# Side-chain replacements in a minibinder against an AraC family regulator

The target was an AraC family transcriptional regulator from *Corynebacterium hindlerae*, possibly a single domain of it.

Target sequence: MYLTDPHPDDFSVFDVAPVATVVVRRRAVSGAQVPQLYDAALARISAATKFGDVIAHGPPFSLFRSLGDTMDVDIGVPGVLTAVDPNLLVSELPGGPLARLSYRGPQEQLPLAWAEFSARIAGQGLATIGPTWESYVDHPHRTDLYSVVA

Starting minibinder: MRRLRARLRALPPEEKARLRLIITASAAENEAWARQEDGSEEARERARRDVRRWVEALFEELR

All structures and outcomes below were predicted by computation, and none was measured.

## Step 1: Ile23→Pro/Asn30→Asp

On this prediction, the binder replacements Ile23→Pro/Asn30→Asp would make binding much weaker. In the starting design's second helix, Ile23 had rested against target Pro111, and Asn30 had hydrogen-bonded to the backbone of target Gln107. The variant could not be placed reliably on the target. Proline disrupts helices and aspartate lacks asparagine's hydrogen-bond donor, so either could have contributed.

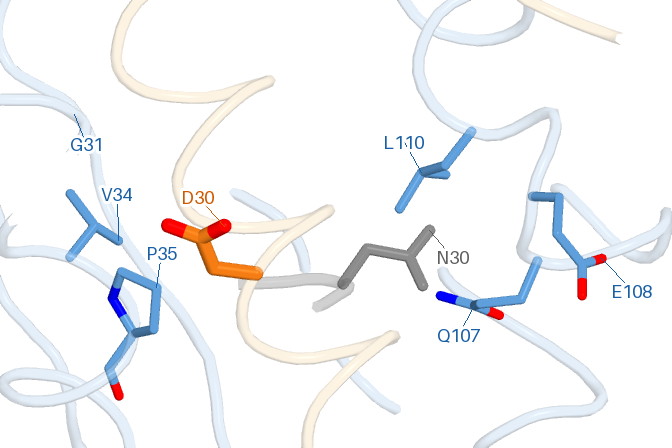
Asn30→Asp, laid onto the earlier pose near target Gln107, Glu108 and Leu110, with the old side chain gray, the new one orange and target residues blue. In every panel, a dashed line is a polar contact in that particular model; only those that persist from model to model count as bonds in the text.

## Step 2: Asn30→Gln

The Asn30→Gln variant, modelled with the target, seemed to bind about as well as the starting design. The longer amide still hydrogen-bonded to target Gln107 and also reached Leu110, while binder Gln36 lost its bond to target Asp39. The starting design remained the current lead.

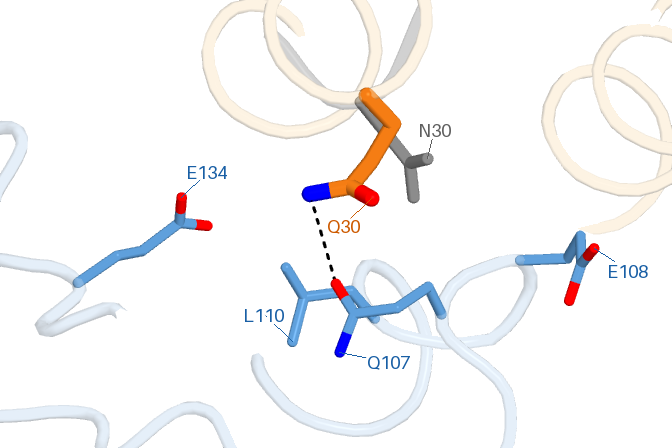
Asn30→Gln beside target Gln107, Glu108 and Leu110.

## Step 3: Glu29→Leu

My reading of the prediction was that Glu29→Leu strengthened binding. This second-helix glutamate had hydrogen-bonded to target Ser62 and Tyr136, but lay against Tyr38 and Phe64 and close to the like charge of Glu134. Leucine gave up the hydrogen bonds, kept both aromatic contacts and added target Val34. Removing a repelled charge from greasy surroundings probably outweighed the lost bonds. This variant became the current lead.

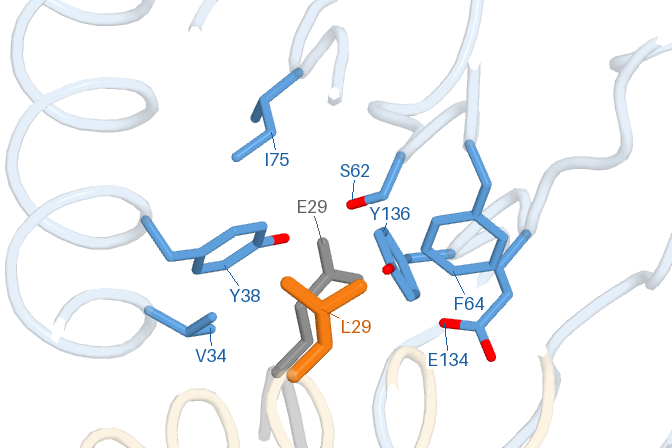
Glu29→Leu among target Val34, Tyr38, Ser62, Phe64, Glu134 and Tyr136.

## Step 4: Leu19→Tyr

The predicted outcome of Leu19→Tyr for target engagement was a loss. Leucine, early in the second helix, had lain against target Trp114, Ala115 and Ser118. Tyrosine reached Pro111 and hydrogen-bonded to the Ala115 backbone, but the binder shifted, and its Leu4 and Leu8 left target Ala115. The ring was perhaps too bulky for the original seating, and leucine stayed.

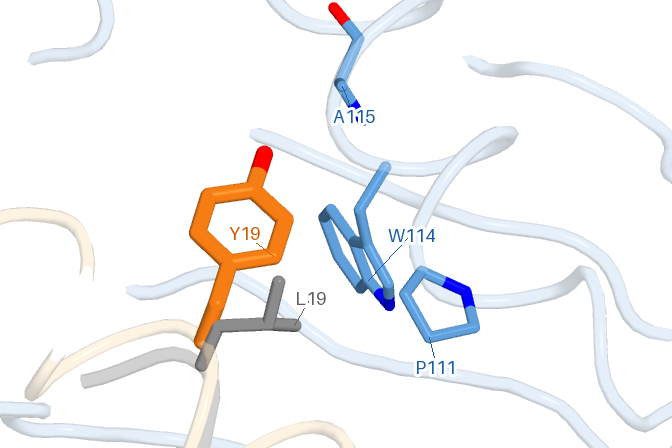
Leu19→Tyr near target Pro111, Trp114 and Ala115, with the old binder laid onto the new pose.

## Step 5: Leu11→Val/Leu29→Ala

Leu11→Val/Leu29→Ala would be expected to weaken binding greatly. No dependable pose emerged. Binder Leu11, in a loop, had only grazed target Ala122, whereas Leu29 had nestled among target Val34, Tyr38 and Phe64. Leaving that hydrophobic site underfilled was the likelier cause, although neither replacement was tested alone. Both were dropped.

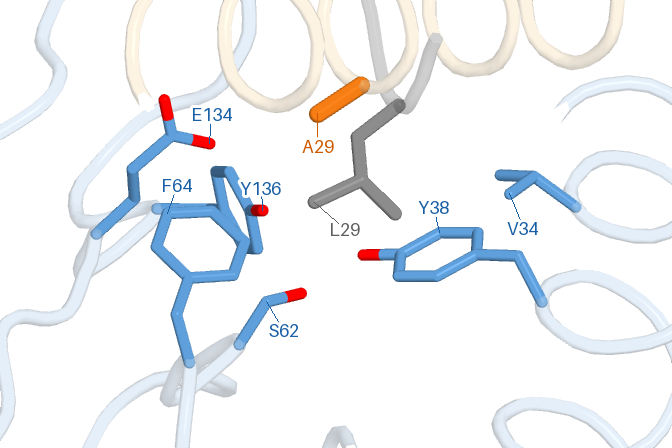
Leu29→Ala, laid onto the earlier pose near target Val34, Tyr38 and Phe64.

## Step 6: Asn30→Asp

Modelled in the complex, the Asn30→Asp variant appeared to be a far weaker binder than the current lead. The bond to the backbone of target Gln107 gave way to one with His139, and the binder shifted, its first helix losing contacts with target Ala115 and Ala119. Since glutamine had been tolerated here, the position seemed to need a neutral hydrogen-bond donor. Nearby target Glu108 may also have repelled aspartate. Asn30 was kept.

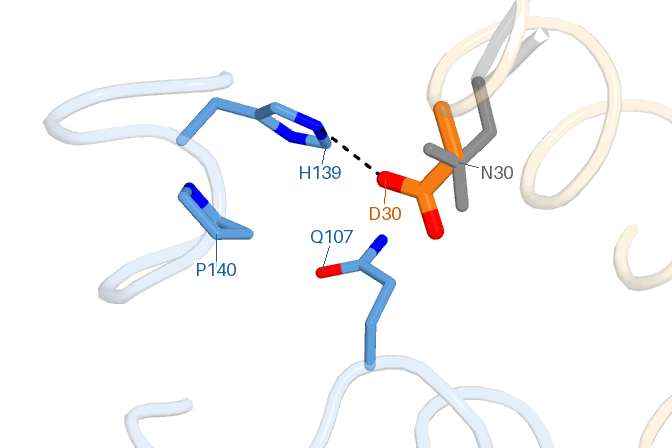
Asn30→Asp near target Gln107, His139 and Pro140, with the old binder laid onto the new pose.

## Step 7: Ile22→Thr

My guess from the model was that Ile22→Thr left binding essentially unchanged. Isoleucine, in the second helix, had touched target Leu67 and Trp114; threonine touched Phe64 and Trp114. Its similarly branched shape may have preserved enough packing despite the hydroxyl. The current lead kept isoleucine.

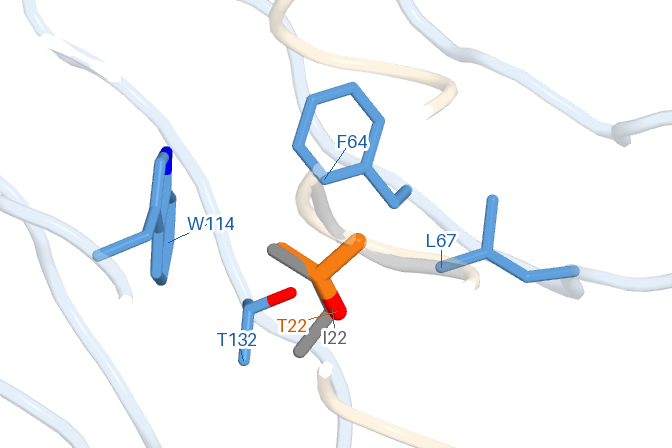
Ile22→Thr beside target Phe64, Leu67 and Trp114.

## Step 8: Glu15→Asn/Leu29→Tyr

For Glu15→Asn/Leu29→Tyr, the computed outcome was a large loss of engagement. Binder position 15 gave up only a glancing contact with target Thr128. Tyr29 kept target Tyr38 but left Val34 and Phe64 for Leu42, Tyr136 and His139, and the binder shifted. The ring may not have fitted leucine's site, though the pairing left this uncertain. Neither was retained.

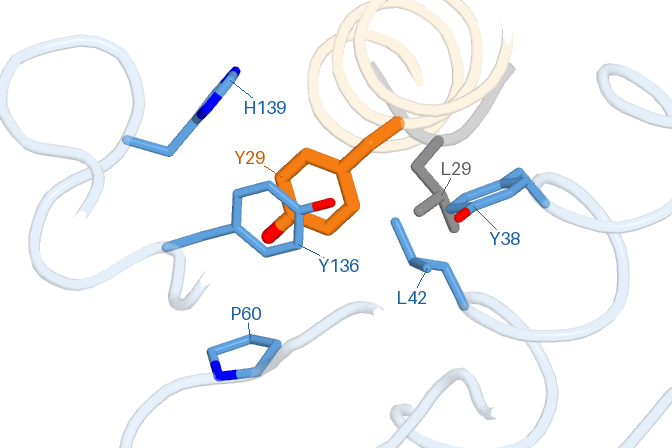
Leu29→Tyr near target Tyr38, Leu42, Tyr136 and His139, with the old binder laid onto the new pose.

## Step 9: Arg18→Ile/Ile22→Lys

On this prediction, Arg18→Ile/Ile22→Lys would make binding weaker. Arg18, in the second helix, had hydrogen-bonded to target Thr128 and the Gly130 backbone; isoleucine could do neither and leaned on Leu67. Lys22 brought a charge against target Phe64, Leu67 and Trp114. Either the lost bonds or the misplaced charge could explain the result, which came with a shifted pose. The pair was discarded.

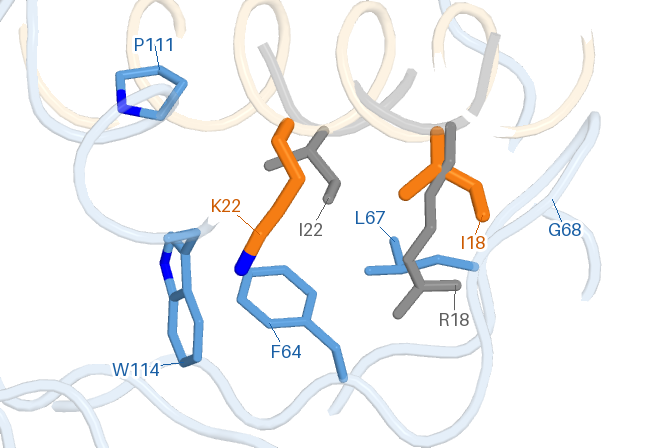
Arg18→Ile/Ile22→Lys near target Phe64, Leu67 and Trp114, with the old binder laid onto the new pose.

## Step 10: Ala34→Ile

The Ala34→Ile variant, modelled with the target, was seemingly a stronger binder. Neither side chain at this second-helix position touched the target consistently, and binder Ala25 lost its contact with target Met71. The contacts therefore did not explain the gain. Ile34 joined Leu29 in the current lead.

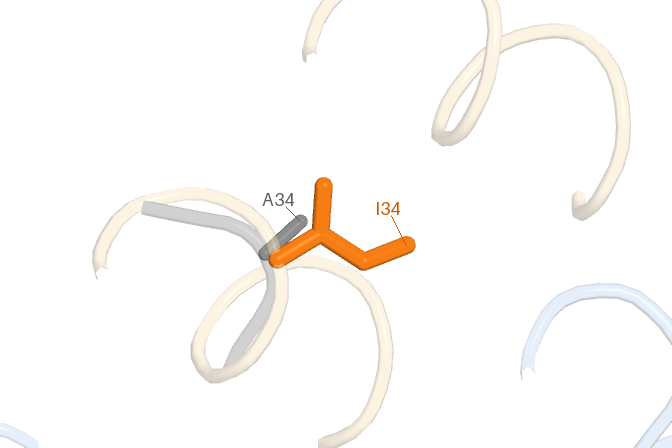
Ala34→Ile, with no target residue close enough to be drawn.

## Step 11: Trp33→Met/Gln36→Arg

I took the prediction to mean that Trp33→Met/Gln36→Arg strengthened binding. Near the end of the second helix, methionine kept tryptophan's packing with target Tyr38, Tyr136 and His139, but lost Leu42 and the hydrogen bond to Tyr38. Arginine turned glutamine's hydrogen bond with target Asp39 into a salt bridge and lay along Tyr38 and Leu42. The smaller methionine may have made room for it, but the credit could not be divided. Both entered the current lead.

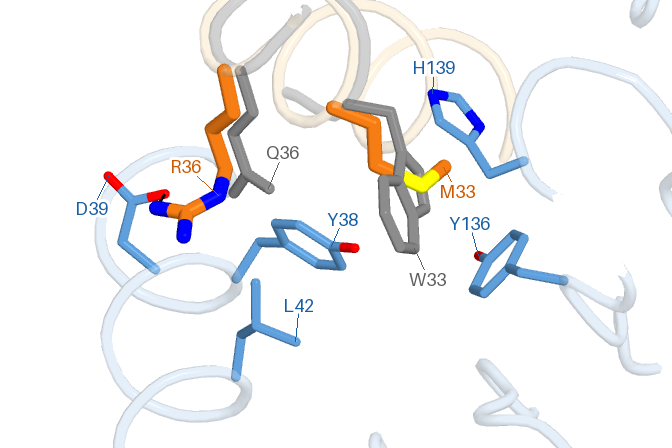
Trp33→Met/Gln36→Arg beside target Tyr38, Asp39, Leu42, Tyr136 and His139.

## Step 12: Ala47→Lys

The predicted outcome of Ala47→Lys was no real change in engagement. Alanine, in the third helix, had sat against target Glu108. Lysine only brushed Glu108 and Pro140, forming no salt bridge despite the inviting opposite charge. Alanine stayed.

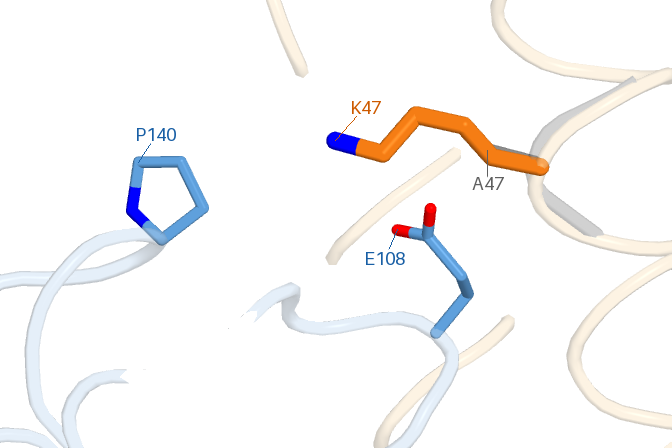
Ala47→Lys near target Glu108 and Pro140.

## Step 13: Glu37→Gln

According to the model, Glu37→Gln would make little difference to binding. This binder loop residue exchanged a hydrogen bond with target His139 for one with Gln107. The trade looked even, suggesting that the negative charge was dispensable. The current lead was unchanged.

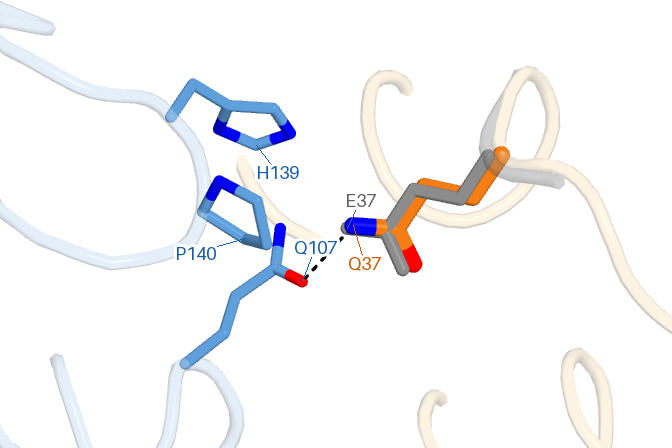
Glu37→Gln near target Gln107, His139 and Pro140.

## Step 14: Leu11→Lys/Leu19→Met

In the modelled complex, the Leu11→Lys/Leu19→Met variant seemed a weaker binder. Lysine hydrogen-bonded to target Ser118, which leucine had only skimmed. Met19 kept Ser118 but lost Trp114 and Ala115, and binder Arg7 lost its salt bridge to target Glu116. As with tyrosine, leucine's shape may have been hard to replace at position 19, though Lys11 could share the blame. Neither was kept.

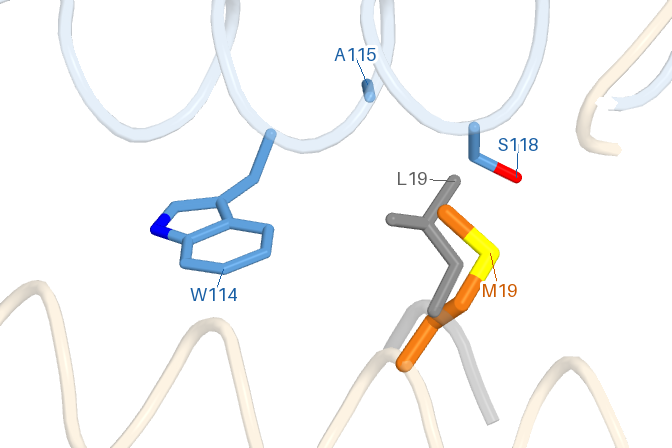
Leu19→Met beside target Trp114, Ala115 and Ser118.

## Step 15: Leu8→Gly

My reading of the model was that Leu8→Gly weakened binding. Leucine had reached from the first helix to target Ala115, while glycine made no lasting contact. Glycine also destabilizes helices, so both lost packing and a looser helix were plausible causes. Leu8 was retained.

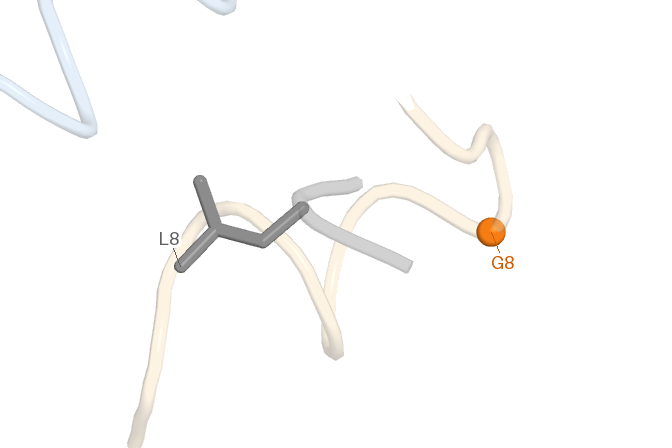
Leu8→Gly, with the old binder laid onto the new pose and no target residue close enough to be drawn.

## Step 16: Glu15→Arg/Leu58→Tyr

The computed outcome of Glu15→Arg/Leu58→Tyr for engagement was a severe loss. Arg15 gained contacts with target Ala122 and the Leu126 backbone. However, Tyr58 in the third helix abandoned leucine's packing with target Pro111, Leu112 and Ala115, and binder Ser26 lost its hydrogen bond to target Trp114. Disruption of that hydrophobic patch probably outweighed the peripheral gains. The pair was dropped.

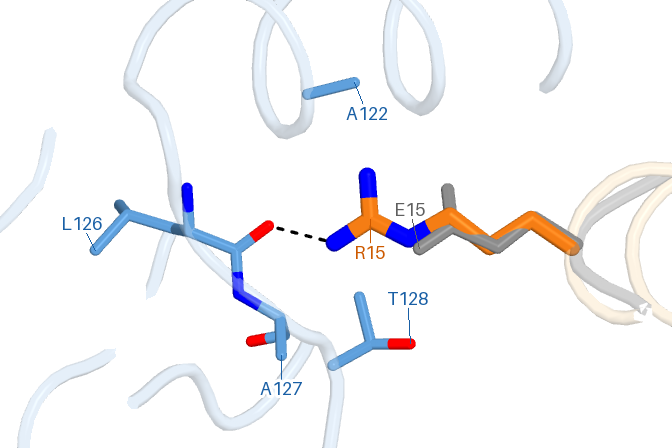
Glu15→Arg near target Ala122, Leu126 and Thr128.

## Step 17: Leu21→Glu

On this prediction, Leu21→Glu would leave binding about the same. Leucine, in the second helix, had touched target Leu67 and Gly68, and glutamate still touched Leu67. The position probably lay at the rim, where a charge could face water. The current lead kept leucine.

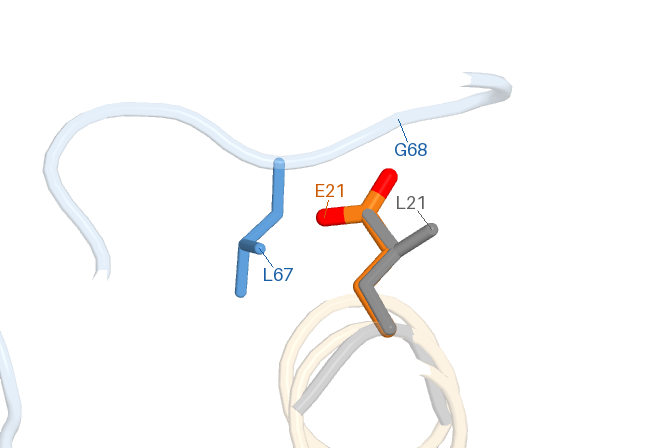
Leu21→Glu beside target Leu67 and Gly68.

## Step 18: Ala28→Gly/Leu58→Phe

The modelled Ala28→Gly/Leu58→Phe variant appeared to bind far more weakly. Gly28 barely reached target Val34, where alanine had packed, and Phe58 kept target Leu112 but lost Pro111 and Ala115. Both aromatic replacements at position 58 had thus lost contacts, suggesting a poor fit for rings, though each came with a second replacement. Neither change was carried forward.

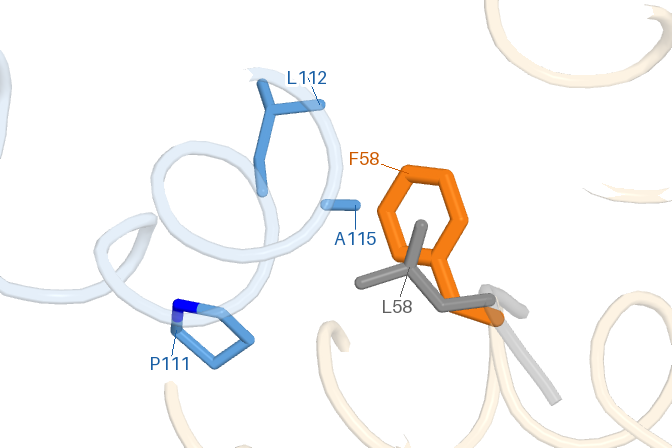
Leu58→Phe beside target Pro111, Leu112 and Ala115.

## Step 19: Leu29→Phe

My guess from the prediction was that Leu29→Phe weakened binding sharply. The binder adopted a different pose, with the ring away from target Val34 and Phe64 and against Tyr38, Leu42, Pro60, Tyr136 and His139. This lone replacement echoed the tyrosine variant without its hydroxyl, pointing to size and shape as the problem. Leucine stayed.

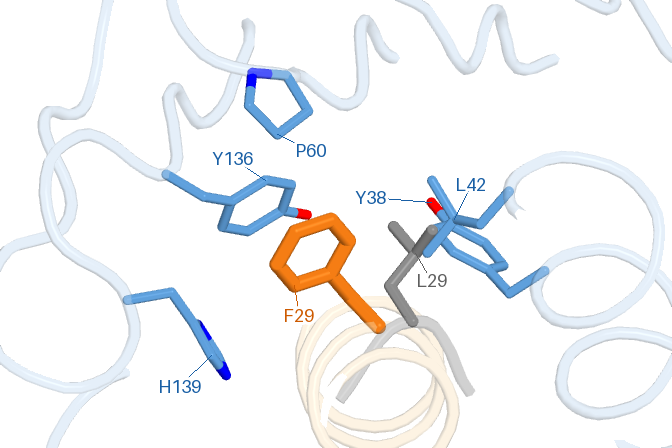
Leu29→Phe near target Tyr38, Leu42, Pro60, Tyr136 and His139, with the old binder laid onto the new pose.

## The resulting design

The best design overall carried Glu29→Leu/Trp33→Met/Ala34→Ile/Gln36→Arg. It was predicted to bind far better than the starting design, with a confidently modelled interface.

Final sequence: MRRLRARLRALPPEEKARLRLIITASAALNEAMIRREDGSEEARERARRDVRRWVEALFEELR

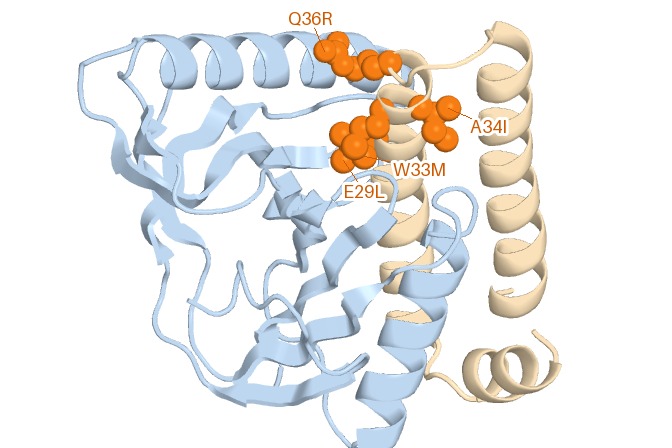
The whole final complex, with the target pale blue, the binder pale orange and the side chains that differ from the start as orange spheres.

## What this target wants from a binder

The predictions favored a medium-sized aliphatic side chain at binder position 29, against target Val34, Tyr38 and Phe64. They also favored keeping binder Leu8, Leu19 and Leu58 on the target helix spanning Pro111 to Ser118, although the evidence for Leu58 came only from paired replacements.

Among polar contacts, the models preferred a neutral amide at binder position 30, facing target Gln107, and favored Arg36 opposite target Asp39 in combination with Met33. Binder Arg18 and Ser26 supplied hydrogen bonds in the best design but were never replaced alone. Ile34 helped for reasons the contacts did not reveal, and binder positions 21, 22, 37 and 47 each tolerated a substitute without predicted gain.

The predictions argued against aromatic rings at binder positions 19, 29 and probably 58, acidic side chains at 29 and 30, and glycine at 8. Proline at 23 and alanine at 29 were suspect, though neither was isolated. New contacts brought no predicted benefit when they came with a shift of the binder from its seat.